Mutating a minibinder against a Streptomyces aminotransferase

Our target was a class IV aminotransferase from Streptomyces.

Target sequence: MIELDGEPAGPEALASLALTNYGHFTTLLVENGRVRGLDLHLERLIRDCRTLFDAALDPGRVRKLARRAAPGHGRSTVRVTVFDPALNLGNIAAAARPGILPSARQGRWGEA

Starting minibinder: NLEDVESEEPRLAYLIDESFQVLVETAGVKDEEEAFRLAERIAPKLLGMRFESPEEFARAVLKRYRQ

Folding the sequences together gives this model.
């Protein structure tokens, strides 16, 4: 189940992301809840959120929500997408309220 | 909460993740084990470089993938 800001993502929010394609993301390679270079990933998201949305992004919320999306153990790929579900191409200049949408899939990378 | 793995080379680790993303999403590498091994070979070659855009970074990764 995909969540936006910790709540089940509705079809309208997902359609908004698909149709506007205005947001940013990072891809995390997660192993047992841990990420190499996590601070650099978070700094990238904070910087991009300020640039695209003129908004603050709480790295603690990103860590918490991405952890919920990842499996309890093992390897996964988690994409953290940040976008505003209320924006569209007709109002792209409006004050943004971006949300955090982590999506995970089981990883087969770096098999030990 | 997600936890950071303390790495002696955190910038390299980040570049591996970014290169992996390009290989999977842009170059279309389906085998993630292969994409990860490629990212581990490519990312060190990018450590000293500066990129003005994500597109420039992606092109640098793809250039080395094709070699």
């Amino acid at each position: 189940m995909i969540e936006l800001d910790g709540e089940p993502a509705g079809p309208e929010a997902l359609a908004s992301l698909a149709l506007t394609n205005y947001g940013h993301f990072t891809t995390l390679l997660v192993e047992n809840g841990r990420v190499r270079g996590l601070d650099l990933h978070l700094e990238r998201l904070i910087r991009d959120c300020r640039t695209l949305f003129d908004a603050a992004l709480d790295p603690g919320r990103v860590r918490k929500l991405a952890r919920r999306a990842a499996p309890g153990h093992g390897r996964s790929t988690v994409r953290v997408t940040v976008f505003d579900p209320a924006l569209n191409l007709g109002n792209i200049a409006a004050a943004a309220r971006p949300g955090i949408l982590p999506s995970a899939r089981q990883g087969r990378w770096g098999e030990a | 909460n997600l936890e950071d793995v303390e790495s002696e080379e955190p910038r390299l680790a980040y570049l591996i993740d970014e290169s992996f993303q390009v290989l999977v999403e842009t170059a279309g590498v389906k085998d993630e084990e292969e994409a990860f091994r490629l990212a581990e070979r490519i990312a060190p070659k990018l450590l000293g470089m500066r990129f003005e855009s994500p597109e420039e970074f992606a092109r640098a990764v793809l250039k080395r993938y094709r070699q």

Every structure and every effect of a mutation described here came from computational prediction, not from measurement.

We began with the starting design as the reference and three binder mutations, N1H, E32Y and P54R. N1 had rested against target R63 and K64, and P54 had grazed target R44. E32, in helix 2, had a salt bridge to target R105 and a hydrogen bond to the R108 backbone. The variant was predicted to bind more weakly and was dropped. It could not be placed reliably on the target. Losing the charge of E32 may have mattered, but no mutation was tested alone.

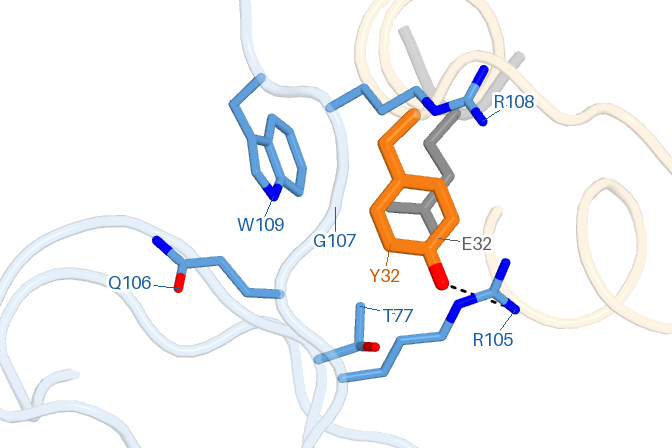
E32Y, with the old side chain gray, the new one orange and target residues, including R105 and R108, blue. Throughout, dashed lines are the polar contacts of just the one model drawn; the discussion ignores those that don't recur across predictions.

The next step was D4L, in the binder's opening loop, where aspartate had hydrogen bonded to the backbone of target G37 and L38. Predicted affinity was far lower, and no dependable pose emerged. Leucine's side chain cannot accept hydrogen bonds, which may explain the loss.

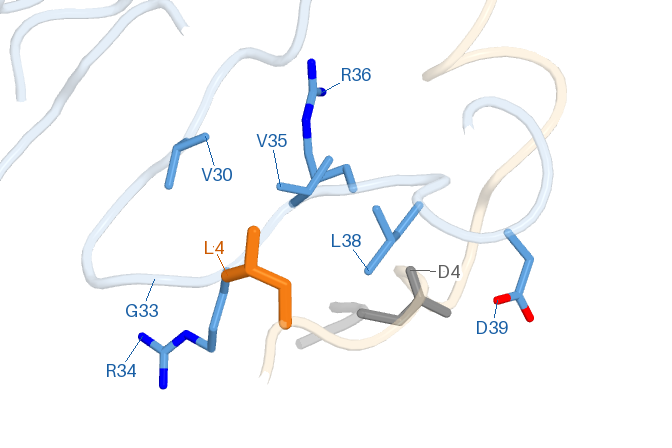
D4L, overlaid on the reference pose near target R36, L38 and D39.

Then came E25Y, in helix 1, replacing a glutamate paired with target R79. It was predicted to impair binding severely. With no trustworthy structure, we could only suspect the lost charge or the bulky ring.

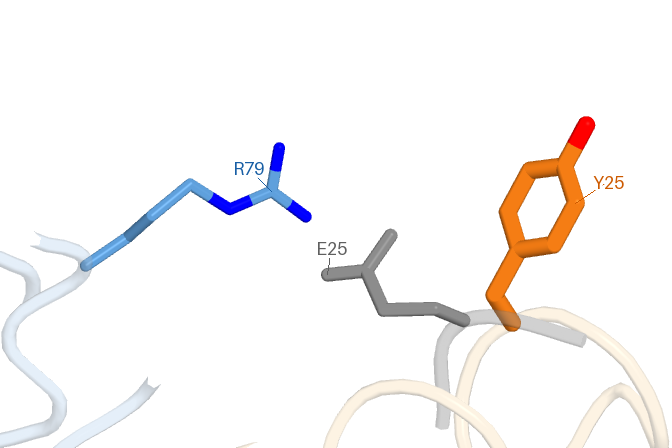
E25Y, overlaid on the reference pose beside target R79.

S7T changed a loop serine that had no lasting contact with the target. This design was predicted to bind much more tightly and became the reference. Threonine made no lasting contact either, while binder Q21 lost its hydrogen bond to target T27, and binder E25 its salt bridge to target R79. The contacts did not explain the gain, though a branched side chain might have stiffened the loop.

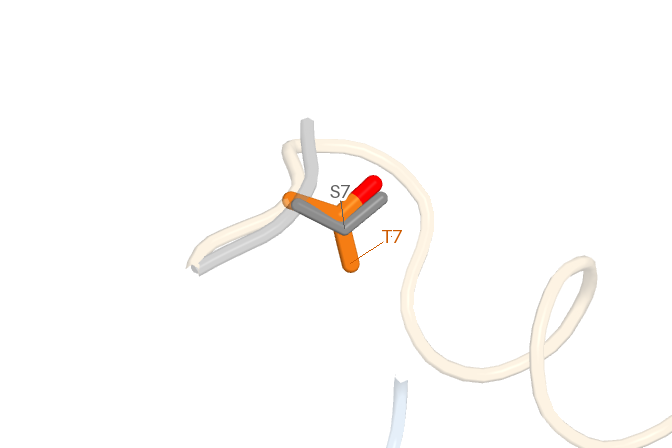
S7T, with no target residue near enough to be drawn.

With T7 in place, we came to V5S. Valine had lain against target R34, V35 and R36, bonding backbone to backbone with V35. The mutation was predicted to be harmful. Serine kept that bond but packed only against R36, which suggested that this spot preferred a nonpolar side chain.

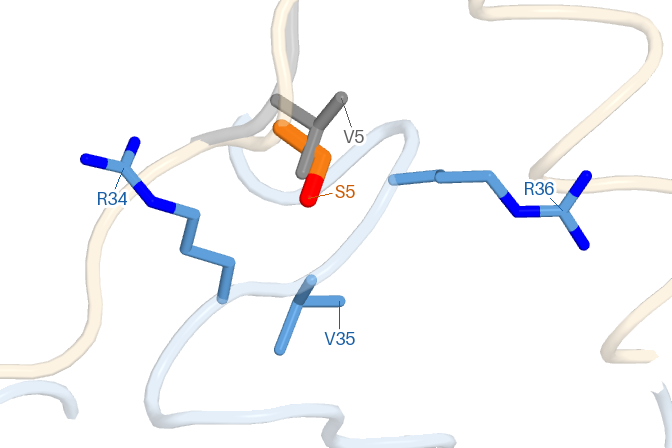
V5S beside target R34, V35 and R36.

D4L then returned on the T7 background, where aspartate still bonded to the backbone of target G37 and L38. It was predicted to destabilize the complex, so D4 stayed. Leucine touched both residues without bonding to them, and packing alone was apparently a poor substitute.

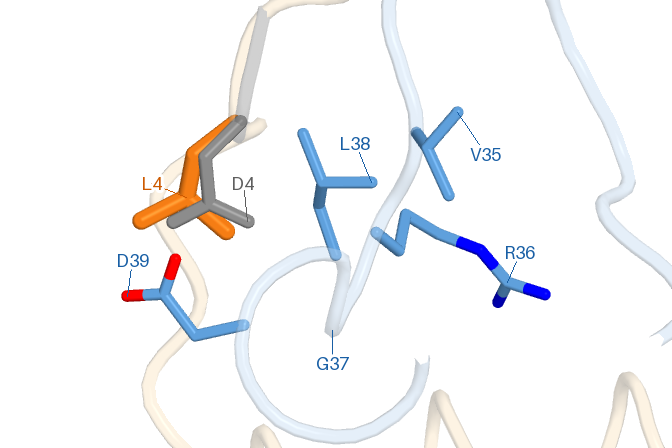
D4L beside target G37, L38 and D39.

The following step combined V5A, R11Y and Q21E. V5 had packed along target R34 to R36. In helix 1, R11 had only brushed target L40, and Q21 had leaned on target F25 and T27. Together the mutations were predicted to improve binding, and all three were carried forward. Alanine preserved valine's contacts, Y11 packed against L40, and E21 added a hydrogen bond to T27. These gains may have outweighed the hydrogen bonds lost from binder D4 to target G37 and from binder Y14 to target R44, but no single mutation could be credited.

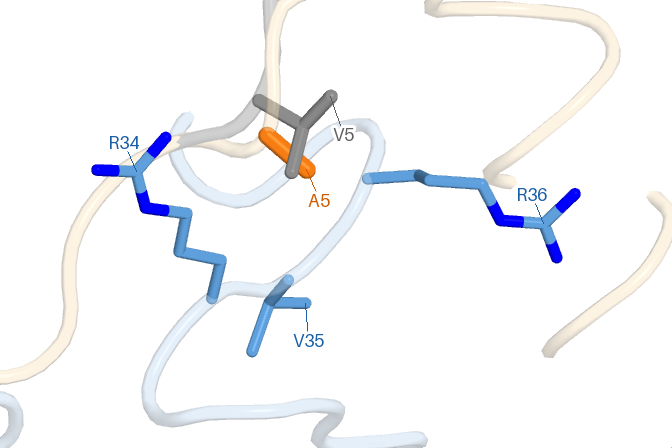
V5A alongside target R34, V35 and R36.

Next was E3L. This loop glutamate had made backbone hydrogen bonds with target G33 and V35, and a salt bridge with R63. The variant was predicted to bind far more weakly. Leucine kept the backbone bonds without the salt bridge, while binder N1 lost touch with target R63 and K64, and binder L2 lost its backbone-to-backbone bond with R63. In this background, the charge may have helped hold down the end of the chain.

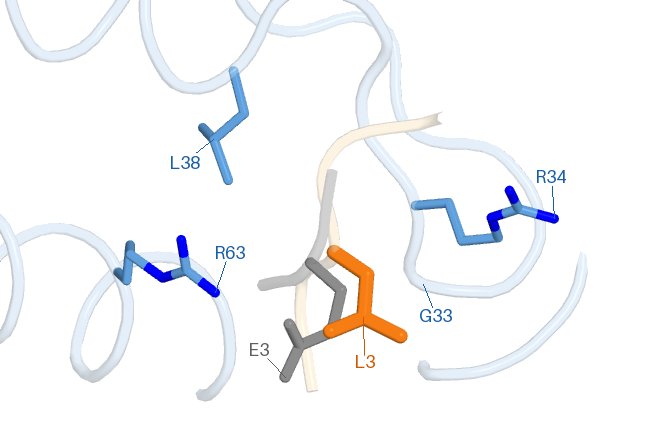
E3L near target G33, R34 and R63.

V24D replaced a helix 1 valine that scarcely reached target R105. It was predicted to be very harmful, and left no reliable pose to explain why. Aspartate's poor fit to helices was one possibility.

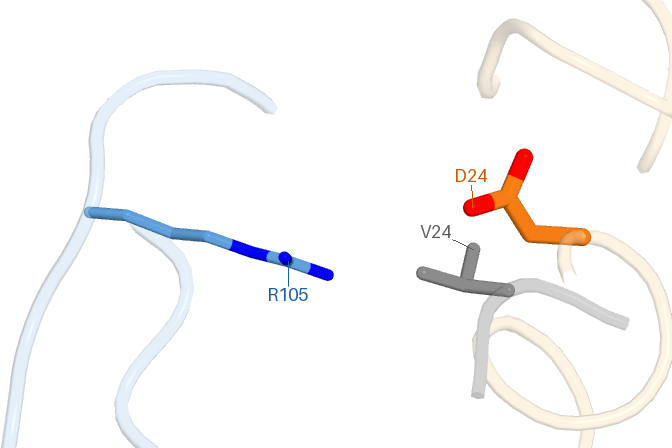
V24D near target R105.

E21S shortened the glutamate that touched target F25 and hydrogen bonded to T27. Predicted affinity was essentially unchanged, and the reference kept E21. Serine gave up F25 but still touched and bonded to T27, which seemed to be enough here.

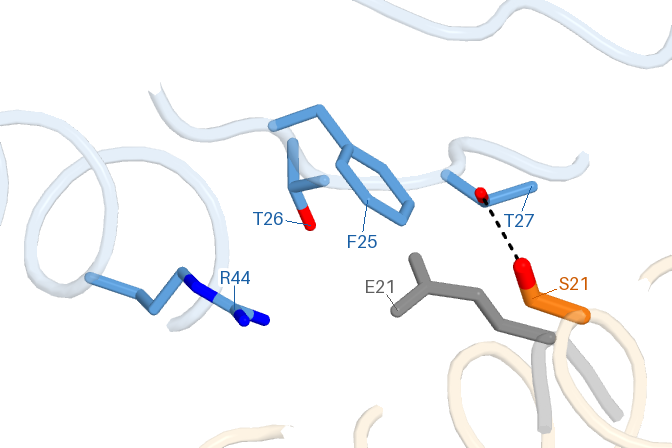
E21S with target F25, T27 and R44.

L2Q, P10V and E18Q arrived together. L2 had nestled among target V30, G33, V35, R63, A66 and R67. P10 had skimmed target G37 and L40, and E18 had formed a salt bridge with target R44. The set was predicted to destabilize the complex greatly, and gave no credible pose. A polar glutamine in leucine's largely greasy pocket was a plausible cause, though its effect was not isolated.

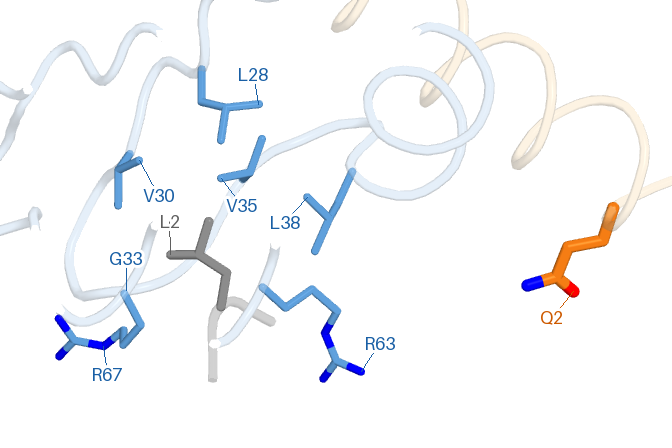
L2Q, overlaid on the reference pose among target V30, V35, R63 and R67.

E18R then reversed the charge of that helix 1 partner of target R44. Predicted affinity was higher, and this became the reference. R18 packed against R44 despite their like charges, and binder E32 gained a hydrogen bond to target T77. In the new reference, binder E21 also formed a salt bridge with R44. Arginines can stack, especially with an acid nearby, so the benefit may have come from this rearranged network.

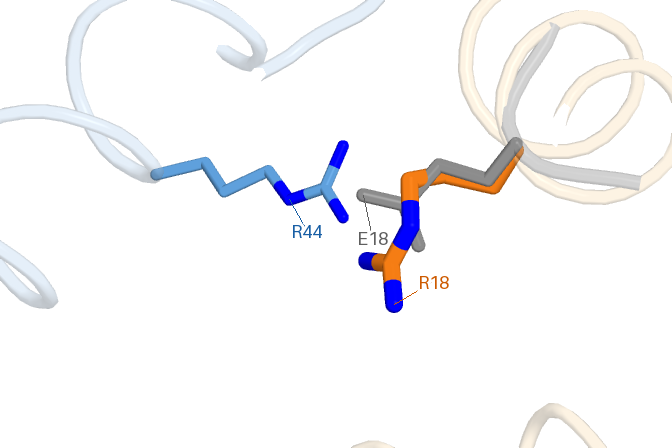
E18R beside target R44.

E21Q restored the original glutamine, replacing a glutamate that now touched target F25, hydrogen bonded to T27 and paired with R44. The mutation was predicted to impair binding. Glutamine kept the packing but none of those polar links, and binder E32 lost its bond to target T77. The acid therefore seemed useful, at least alongside binder R18.

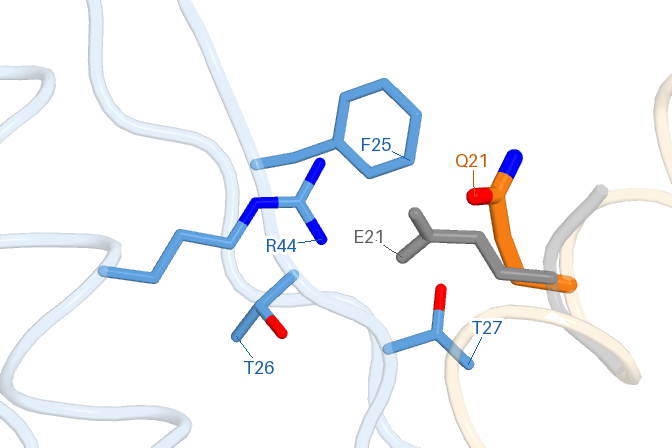
E21Q with target F25, T27 and R44.

Another step joined D4Q, A5E and E21D. D4 had hydrogen bonded to target R34 and L38, A5 had lain along target R34 to R36, and E21 had engaged target F25, T27 and R44. The combination was predicted to bind more weakly. Q4 and E5 retained the old contacts, with Q4 also reaching target D39, but D21 held only T27. Binder E25 and E32 also lost their links to target R79 and T77, respectively. Aspartate may have been too short, although the other mutations could have contributed.

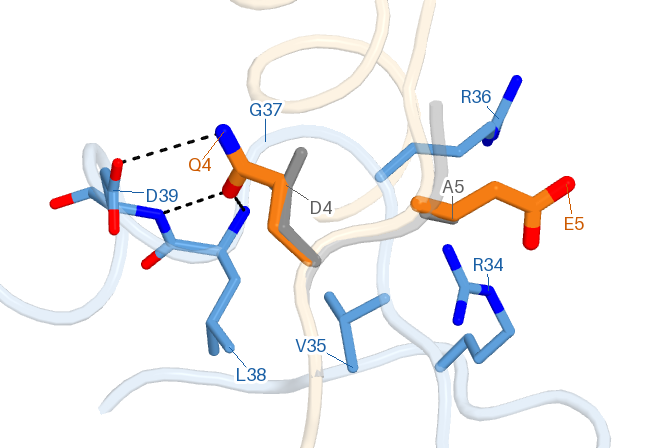
D4Q and A5E along target R34 to D39.

E3D shortened a glutamate that by now paired with target R34, while its backbone bonded to G33 and V35. It was predicted to be harmless but no improvement, and was not kept. Aspartate preserved the backbone bonds and paired with target R63 instead, apparently an even trade.

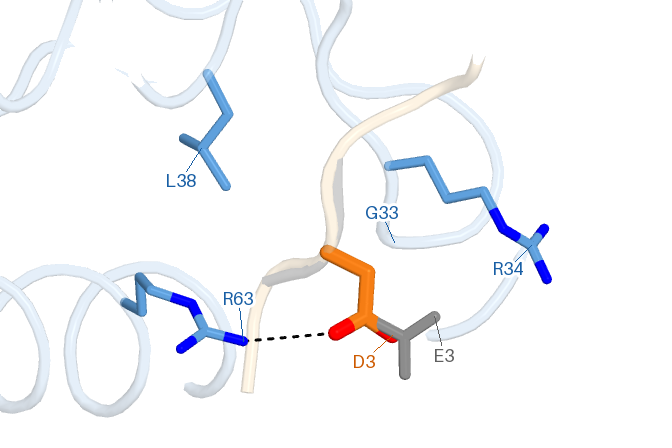
E3D near target G33, R34 and R63.

E3L was then repeated on this reference, removing the salt bridge to target R34. This time predicted affinity was about the same, and E3 stayed. Leucine kept the backbone bonds and packed against R34, with no loss of contacts at binder N1 or L2. The need for an acid here thus seemed to depend on the rest of the design.

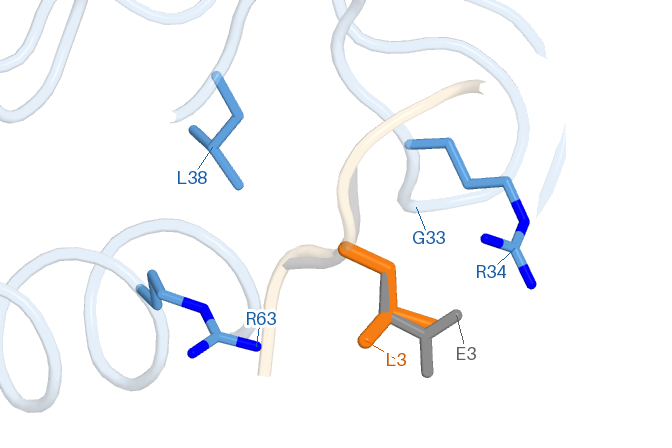
E3L with target G33, R34, L38 and R63.

E25I replaced a glutamate that touched target F25 and was again paired with R79. The variant was predicted to bind about as tightly, so the reference stood. Isoleucine packed against both residues. The salt bridge appeared dispensable, hinting that tyrosine's earlier trouble lay in its shape or its background.

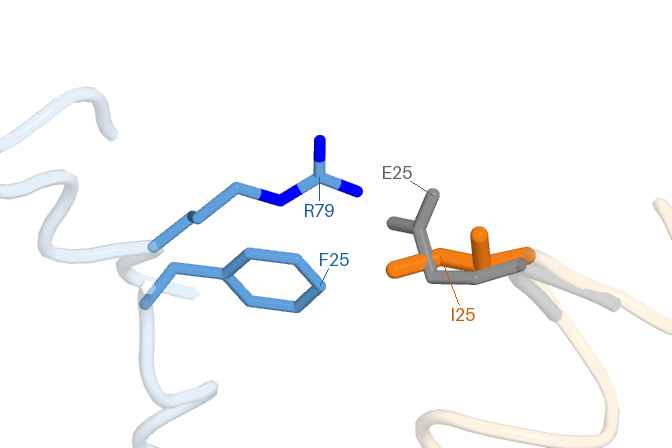
E25I beside target F25 and R79.

The best design overall carried V5A, S7T, R11Y, E18R and Q21E. Its interface was modelled with confidence, and it was predicted to bind much more tightly than the start.

Final sequence: NLEDAETEEPYLAYLIDRSFEVLVETAGVKDEEEAFRLAERIAPKLLGMRFESPEEFARAVLKRYRQ

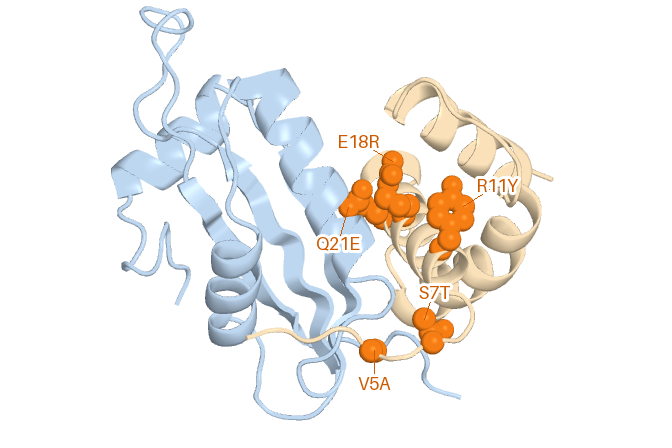
The final complex, with the target pale blue, the binder pale orange and the side chains that differ from the start as orange spheres.

So what did this target want from a binder? The predictions favored an opening loop whose backbone bonded to target G33, V35 and R63, with a leucine in the pocket at binder position 2, a hydrogen bond acceptor at 4 and a small nonpolar residue at 5. Threonine at 7 brought the largest predicted gain without any steady contact.

Along helix 1, they favored Y11 against target L40, though it was only tested in combination, and R18 with a glutamate at 21 that reached target F25, T27 and R44. Binder Y14, D17, F20 and F36 covered the target around L29, R36, L40 and H41, but were never varied. Binder positions 3 and 25 tolerated aliphatic side chains in the final background.

The single changes to avoid in the binder, by these predictions, were leucine at 4, serine at 5, a return to glutamine at 21, aspartate at 24 and tyrosine at 25. A polar residue at 2 was suspect, and leucine at 3 was predicted to be harmless in one background but very harmful in another.